# Substitutions in an antibody Fv against a lipocalin-like protein

The target is a lipocalin-like protein from Flavobacterium.

Target sequence: MNLTGNWQGFYEYGSGYDLPYFGQRVNIKASITDTNGSFTGEIEEDDSVFSTKLNATIKGFVEDGFISFIKQYQKYPIISDDYSSIITYEDKTLEIEYEGILDENNNSIYGNWYIMTENNDEIASQGIWLLTKI

Starting Fv, numbered sequentially along each chain: VH: QVQLVQSGAEVKKPGASVKVSCKASGYVFIHYFIHWVRQAPGQGLEWMGYIDILDGKAKYHQNFKDRVTMTRDTSISTAYMELSRLRSDDTAVYYCARAGQLFTPTGFFRYWGQGTTVTVSS VL: DIVMSQSPSSLSASVGDRVTITCKSSQSLYNSGLGLNLLAWYQQKPGKSPKLLIYWAIFLNSGVPDRFSGSGSGTDFTLTISSLQPEDFATYYCQQFRPPLTFGQGTKLEIK

Backbone model:
């Protein structure tokens, strides 16, 4: 299945996060361009309190129904210390690993996302995601 | 597993400085803030400030602003707190604590170091 | 600085008693964006680091027995131990987490 098109879904905070974030979803929309199983795209997030409020780029591949990509924010988001606003570090990026499977019957892709420890030997935090083709 | 391991006990004279280390493991060091909290013998807990590990900038409680410096070395996942011009009433256990998640510099402290006893006596 | 006032400063109780510790803040700790209060409770035993019991005023930390609970909103908060156990005698602190962070003065709980 070629992944080119518009997609909608969510990502959800999992282990490594405390309440109130644990189990919360951020709704997303994605625009994907797939060339021979190599794809790029952009993700937009909703404006919910759990959202980074940032757009991101994605780059990855699909092979034999398996999907792997990196989501990259071009700025690093921080909630202000009084919890009133989002501030950003303009010269820092944030990358998140996404892996999953293609479910052609439901026009969906879904799986897990991770942030690894600095030694890259354990998962520091993770969650789930789902995108369905519009 | 998240761990914060602090340097050992220190005995200092008035007017000296002390530098306490806090080595972090089990999480992405640059994504979180480290706070410092102290406790004098028989007393409650006193917040001293925090450091943003990502950019190295710190925020200090007004009571310590002139005497405290918080730094970090991301290459060895270690935060530092240095207190200068020590007085006898700086005798306390000094704790580091990890707070916040990816999006917040502050909050509650689930993970604490074991504490570093600093004794200031003449 | 937001002042945190705990009550009582100390108390003695018997195993099986219901214990209530209160904490009052000089300013509201309610965060309207999250619908939660910026307050935590800690237990501390002699020679040990504080142990998180309750966060966001009402959430029980993992591994903490369910005899502990937190309640309250705004400026008035309560930690309750429903049936006191021998291992519960310790000092308890509330903490608000709107910077600059402040702690209550502590409540020392002793078993009769």
């Amino acid at each position: 299945m070629n992944l080119t098109g518009n997609w909608q879904g969510f990502y959800e905070y999992g282990s490594g996060y405390d309440l109130p974030y644990f189990g919360q979803r951020v709704n997303i929309k994605a625009s994907i361009t797939d060339t021979n199983g190599s794809f790029t795209g952009e993700i937009e997030e909703d404006d919910s309190v759990f959202s980074t409020k940032l757009n991101a780029t994605i780059k990855g591949f699909v092979e034999d129904g398996f999907i792997s990509f990196i989501k990259q924010y071009q700025k690093y988001p921080i909630i202000s210390d009084d919890y009133s606003s989002i501030i950003t570090y303009e010269d820092k990026t944030l990358e998140i690993e996404y892996e999953g499977i293609l479910d052609e019957n439901n026009n969906s892709i879904y799986g897990n996302w991770y942030i690894m420890t600095e030694n890259n030997d354990e998962i520091a935090s993770q969650g789930i995601w789902l995108l369905t083709k519009i | 597993q998240v761990q914060l391991v602090q340097s050992g006990a220190e005995v200092k004279k008035p007017g000296a400085s002390v530098k306490v280390s806090c080595k972090a493991s089990g999480y992405v060091f640059i994504h979180y803030f480290i706070h410092w909290v102290r406790q004098a013998p028989g007393q409650g807990l006193e917040w001293m400030g925090y450091i943003d590990i990502l950019d190295g900038k710190a925020k200090y409680h007004q009571n310590f602003k002139d005497r405290v410096t918080m730094t970090r070395d991301t290459s060895i996942s270690t935060a530092y707190m240095e207190l200068s011009r020590l007085r006898s009433d700086d005798t306390a256990v000094y704790y580091c604590a990890r707070a916040g998640q990816l999006f917040t510099p502050t909050g509650f402290f689930r993970y604490w170091g074991q504490g570093t006893t600093v004794t200031v006596s003449s | 600085d937001i002042v945190m006032s705990q009550s009582p400063s100390s108390l003695s109780a018997s195993v099986g008693d219901r214990v209530t510790i209160t904490c009052k803040s000089s300013q509201s700790l309610y965060n309207s964006g999250l619908g939660l209060n910026l307050l935590a409770w800690y237990q501390q035993k002699p020679g040990k680091s504080p142990k998180l019991l309750i966060y966001w005023a009402i959430f029980l930390n993992s591994g903490v027995p369910d005899r502990f609970s937190g309640s309250g909103s705004g400026t008035d908060f309560t930690l309750t131990i429903s049936s006191l156990q021998p291992e519960d005698f310790a000092t308890y602190y509330c903490q608000q987490f709107r910077p600059p962070l402040t702690f209550g003065q502590g409540t020392k709980l002793e078993i009769k």

Every structure and outcome here is a computer prediction; none has been measured.

## Trial 1

Q: VH Y50, in CDR-H2, hydrogen-bonds to target D81. Is Y to T at position 50 a good or bad idea for binding?

A: A bad idea; predicted binding drops sharply, and the starting design remains the reference, the best so far. The variant cannot be placed reliably on the target, so its contacts are unknown. Threonine keeps a hydroxyl but is probably too short to reach the aspartate.

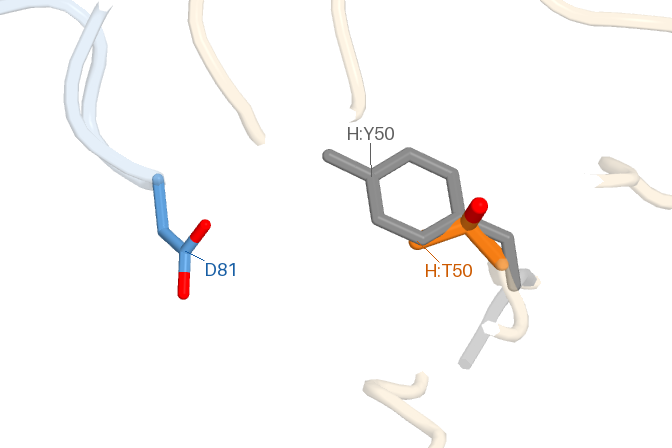
Y to T at VH position 50 beside target D81, with the old side chain gray, the new one orange and the target blue. Throughout, dashed lines are the polar contacts of just the one model drawn; some don't hold up in repeat predictions, and the text doesn't count them.

## Trial 2

Q: VH F33, in CDR-H1, rests against target I78. Does F to M at position 33 strengthen binding?

A: No, predicted binding stays about the same, and the reference stands. Methionine only grazes target I78, which suggests that close aromatic packing is not essential here.

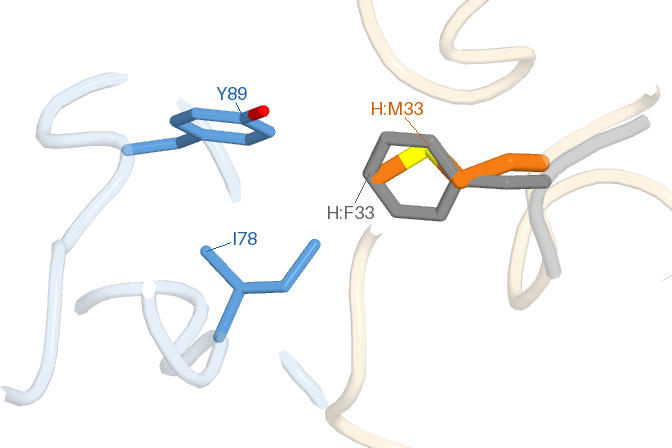
F to M at VH position 33, with target I78 and Y89.

## Trial 3

Q: In CDR-H3, VH Q101 brushes target D18 and Y21, while VH F108 lies against target D18. What would you expect from Q to V at position 101 together with F to R at position 108?

A: Probably much weaker binding, so neither is kept. The model finds no dependable arrangement for the complex. Arginine might seem a natural partner for aspartate, but there are no contacts to interpret, and neither substitution can be blamed alone.

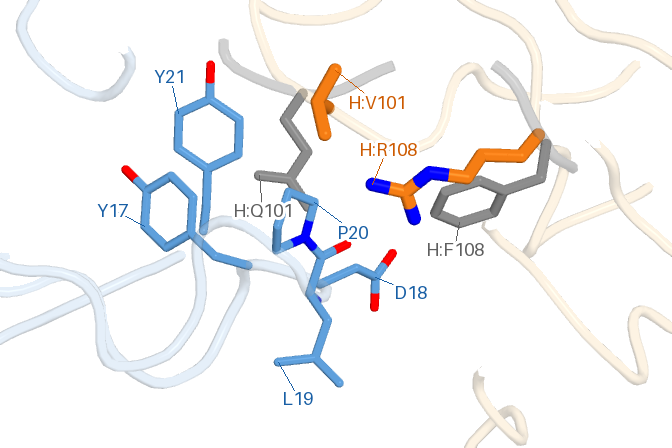
Q to V at VH position 101 and F to R at VH position 108, laid onto the reference pose, with target Y17 through Y21.

## Trial 4

Q: VL F59, in CDR-L2, contacts target L19. F to Y at position 59: good idea or bad?

A: Neither, really. Predicted binding holds steady, and phenylalanine stays. Tyrosine meets the same leucine, so the shared ring probably does the work and the hydroxyl adds little.

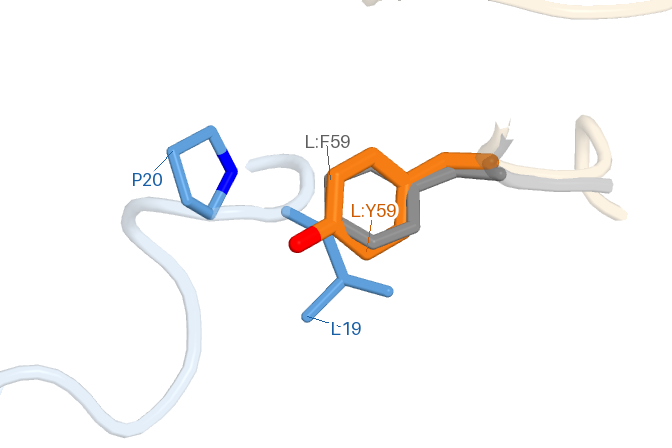
F to Y at VL position 59, with target L19 and P20.

## Trial 5

Q: VL G33, in CDR-L1, makes only glancing contact with target V49. Does G to N at position 33 strengthen binding?

A: Yes, predicted binding strengthens, and this variant becomes the reference. VL N33 hydrogen-bonds to the backbone of target Y83, and nearby VL N31 gains a hydrogen bond to the backbone of target D82. An amide where there was no side chain appears to help fasten CDR-L1 to this target loop.

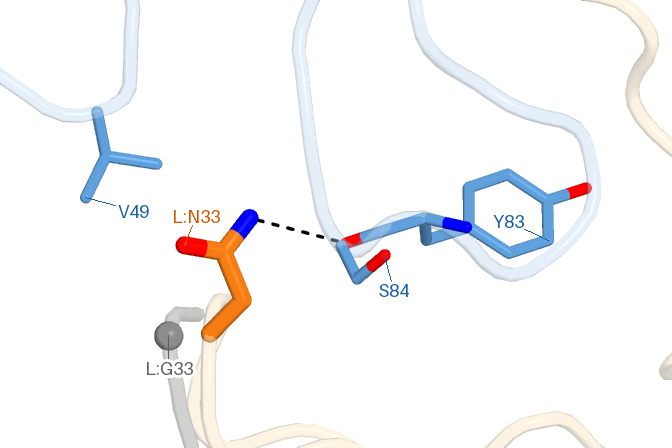
G to N at VL position 33, with target V49, Y83 and S84.

## Trial 6

Q: In the new reference, VH Q101 of CDR-H3 leans on target Y21. What would you expect Q to F at position 101 to do to binding, if anything?

A: Probably weaken it, so glutamine stays. The ring contacts target D18 and Y21, but framework residue VL Y55 loses its hydrogen bond to the backbone of target L19. A bulky nonpolar group may sit poorly beside the aspartate and disturb the fit of this loop.

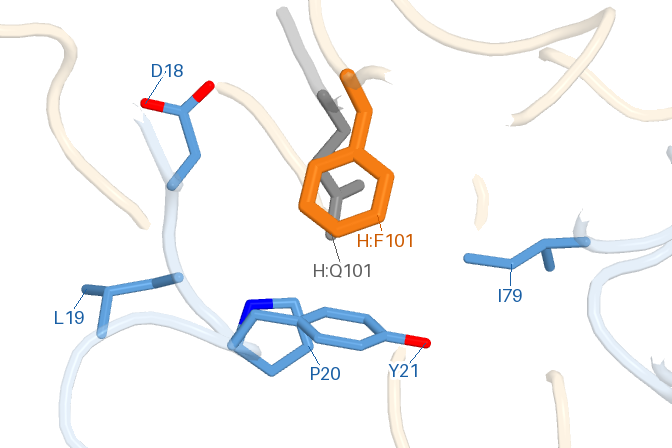
Q to F at VH position 101, with target D18 through Y21 and I79.

## Trial 7

Q: VH T106, in CDR-H3, just reaches target Y83. Is T to V at position 106 a good or bad idea?

A: Neither; modelled binding is about level, and the reference is unchanged. Valine contacts target D81, and its backbone hydrogen-bonds to target Y83. VH V28 also picks up target I115, while VH P105 loses touch with target S80 and D81. These gains and losses may cancel.

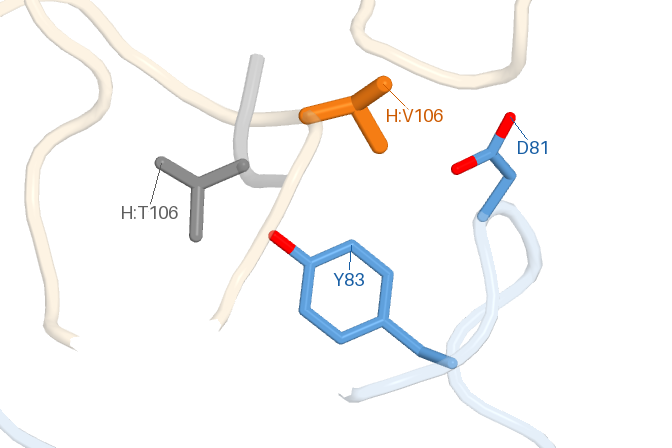
T to V at VH position 106, with target D81 and Y83.

## Trial 8

Q: VH L102, in CDR-H3, sits against target Y17. Does L to I at position 102 tighten binding?

A: No, computed binding is much the same, and isoleucine is not adopted. It also meets target Y17, as one might expect of an equally large hydrophobic side chain. VL N31 gains a hydrogen bond to the backbone of target Y83, without evident benefit.

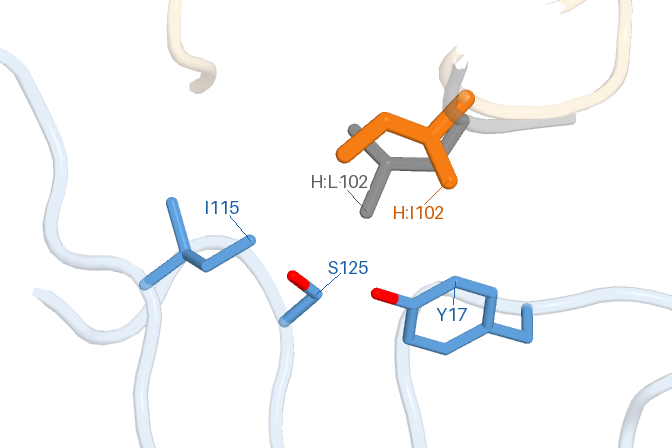
L to I at VH position 102, with target Y17, I115 and S125.

## Trial 9

Q: VL L34, in CDR-L1, contacts target V49 and Y83, and VL P99, in CDR-L3, contacts target D81. What would you expect L to F at position 34 plus P to Y at position 99 to do to binding?

A: Probably nothing, and the pair is set aside. VL F34 lies against target F50, I79 and Y83. VL Y99 keeps the contact with target D81 and adds a hydrogen bond between their backbones.

The heavy chain's contacts shift too. VH Y50 gains packing against target D81, and VH L102 against target Y76. VH D52 trades its hydrogen bond to target Y89 for a salt bridge with target K92, and VH H31 loses target Y76 and I115. The changes may offset one another, and the two substitutions' effects cannot be separated.

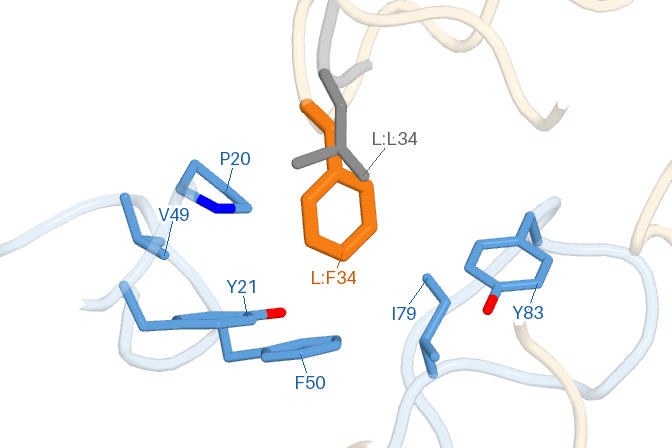
L to F at VL position 34, with target P20, Y21, V49, F50, I79 and Y83.

## Trial 10

Q: VH F108, in CDR-H3, now only skims target D18, while VL L34, in CDR-L1, contacts target V49 and Y83. F to Y at VH position 108 with L to F at VL position 34: good idea or bad?

A: A good idea; predicted affinity rises, and both substitutions enter the reference. VH Y108 rests against target D18 and hydrogen-bonds to it. VL F34 spans target P20, Y21, V49, F50 and Y83, and VL N31 gains a hydrogen bond to the backbone of target Y83.

A hydroxyl suits a carboxylate, and a broad ring suits a hydrophobic patch, so either could contribute. Neither is tested alone, and VL F34 brings no net gain with its different partner in trial 9.

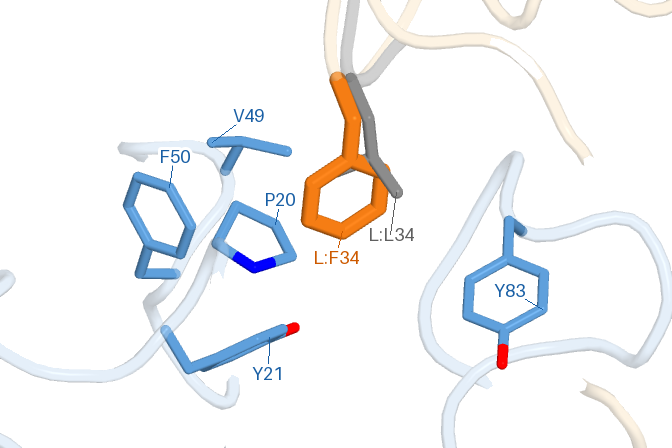
L to F at VL position 34, with target P20, Y21, V49, F50 and Y83.

## Trial 11

Q: VH R110, in CDR-H3, forms a salt bridge with target D18. Does R to K at position 110 strengthen binding?

A: No, predicted binding hardly moves, and arginine stays. Lysine preserves the salt bridge, suggesting that either positive side chain can serve.

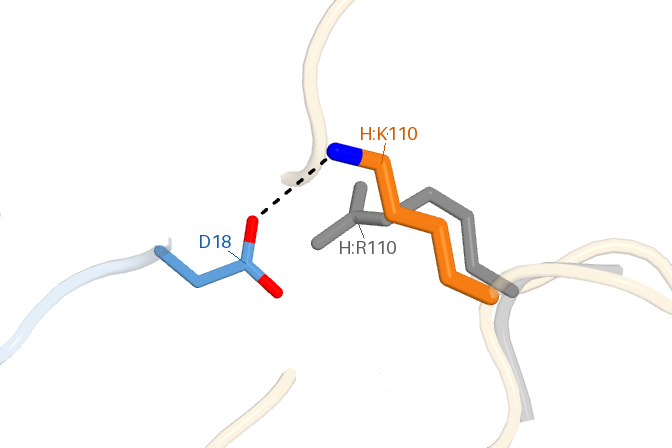
R to K at VH position 110, with target D18.

## Trial 12

Q: VL W56, in CDR-L2, presses against target P20 and Y83. What would you expect W to D at position 56 to do to binding?

A: Probably weaken it greatly, so the reference stands. Aspartate makes no consistent contact with the target. VL N31 and VL Y55 lose their hydrogen bonds to the backbones of target D82 and L19, respectively, and VL N33 loses touch with target S84. A new hydrogen bond from VH T106 to the backbone of target D81 does not compensate. Removing the large ring likely takes away support for two target loops at once.

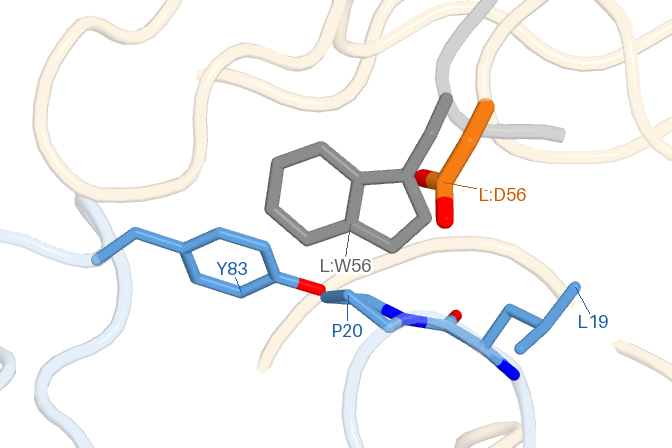
W to D at VL position 56, with target L19, P20 and Y83.

## Trial 13

Q: VL F59, in CDR-L2, still rests on target L19. Is F to V at position 59 a good or bad idea?

A: A bad idea; computed binding drops, and valine is not kept. It still contacts target L19, while VH Q101 gains contact with target D18 and VL W56 gains a hydrogen bond to the backbone of target L19. These contacts do not explain the decline, though valine may cover the leucine less fully than a ring does.

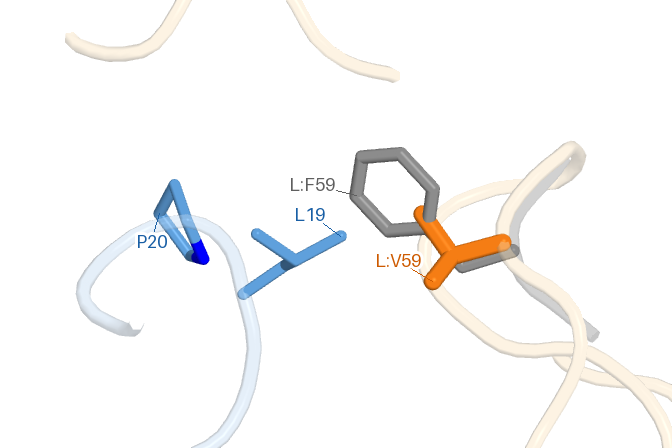
F to V at VL position 59, with target L19 and P20.

## Trial 14

Q: At that same contact between VL F59 and target L19, does F to L at position 59 strengthen binding?

A: No, predicted binding gets weaker, and phenylalanine stays. Leucine also reaches target L19, so contact alone is not enough. With tyrosine tolerated and both aliphatic replacements disfavored, the position seems to prefer a flat aromatic face.

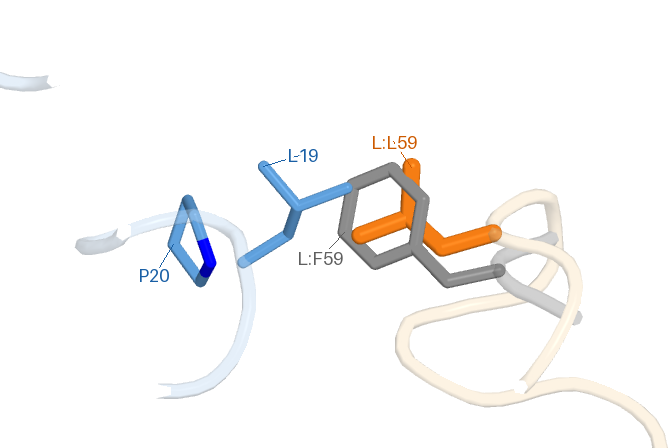
F to L at VL position 59, with target L19 and P20.

## Trial 15

Q: VL W56, in CDR-L2, bridges target P20 and Y83. What effect, if any, would you expect from W to L at position 56?

A: Probably far weaker binding, so tryptophan is retained. Leucine only brushes target L19 and P20. VL N31 loses its hydrogen bond to the backbone of target Y83, and VL N33 loses its contact with target S84. Since both a nonpolar and a charged replacement fare badly, tryptophan's size and shape probably matter.

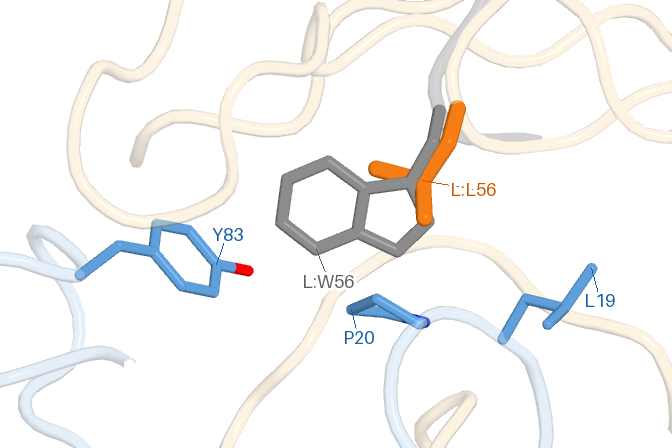
W to L at VL position 56, with target L19, P20 and Y83.

## Trial 16

Q: VH L102, in CDR-H3, contacts target Y17. L to P at position 102: good idea or bad?

A: A good idea; predicted affinity rises, and the variant becomes the reference. Proline keeps the contact with target Y17, and VH T104 gains contact with target Y83. Because isoleucine makes little difference here, the benefit may come from proline's restricted backbone holding the loop in a favorable shape.

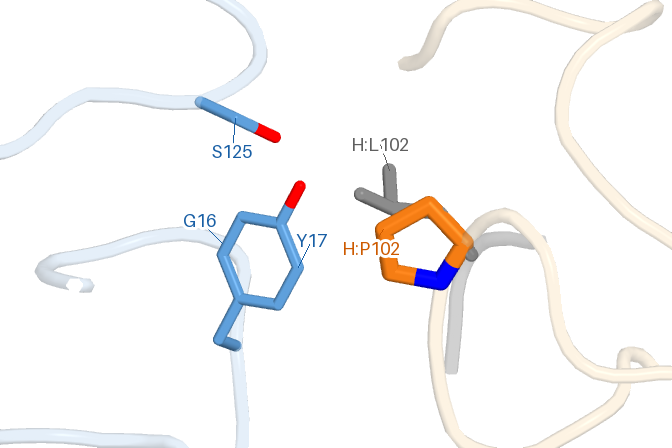
L to P at VH position 102, with target G16, Y17 and S125.

## The final design and what the target favors

The best design comes from trial 16 and is predicted to bind far better than the start, with a confidently modelled interface. It carries G to N at position 33 and L to F at position 34 in VL, and L to P at position 102 and F to Y at position 108 in VH.

Final Fv: VH: QVQLVQSGAEVKKPGASVKVSCKASGYVFIHYFIHWVRQAPGQGLEWMGYIDILDGKAKYHQNFKDRVTMTRDTSISTAYMELSRLRSDDTAVYYCARAGQPFTPTGYFRYWGQGTTVTVSS VL: DIVMSQSPSSLSASVGDRVTITCKSSQSLYNSNFGLNLLAWYQQKPGKSPKLLIYWAIFLNSGVPDRFSGSGSGTDFTLTISSLQPEDFATYYCQQFRPPLTFGQGTKLEIK

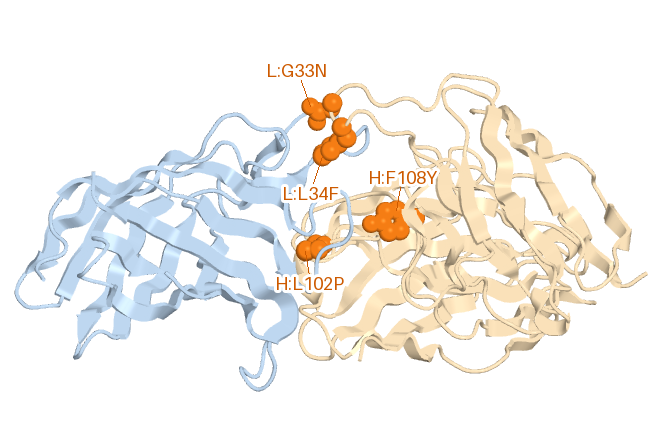
The final complex, with the target pale blue, the binder pale orange and side chains that differ from the start as orange spheres.

The predictions favor a binder that holds two target loops, G16 to Y21 and S80 to S84. In VL, that means tryptophan at 56 to span them, an aromatic ring at 59 over target L19, and asparagines at 31 and 33 to bond with the backbone of target D82 and Y83. VL F34 in the hydrophobic patch and VH Y108 beside target D18 are favored as a pair.

In VH, the predictions favor proline at 102 and polar partners for the target's aspartates: tyrosine at 50 for target D81, and arginine or lysine at 110 for target D18. VH K59 also pairs with target D81, VH D52 and L54 meet target Y89, and VH F103 lies on target Y76, I78, L94 and I115, although no trial varies these positions.

The predictions argue against smaller, nonaromatic side chains at VH 50, VL 56 and VL 59, against phenylalanine at VH 101, and against combining valine at VH 101 with arginine at VH 108.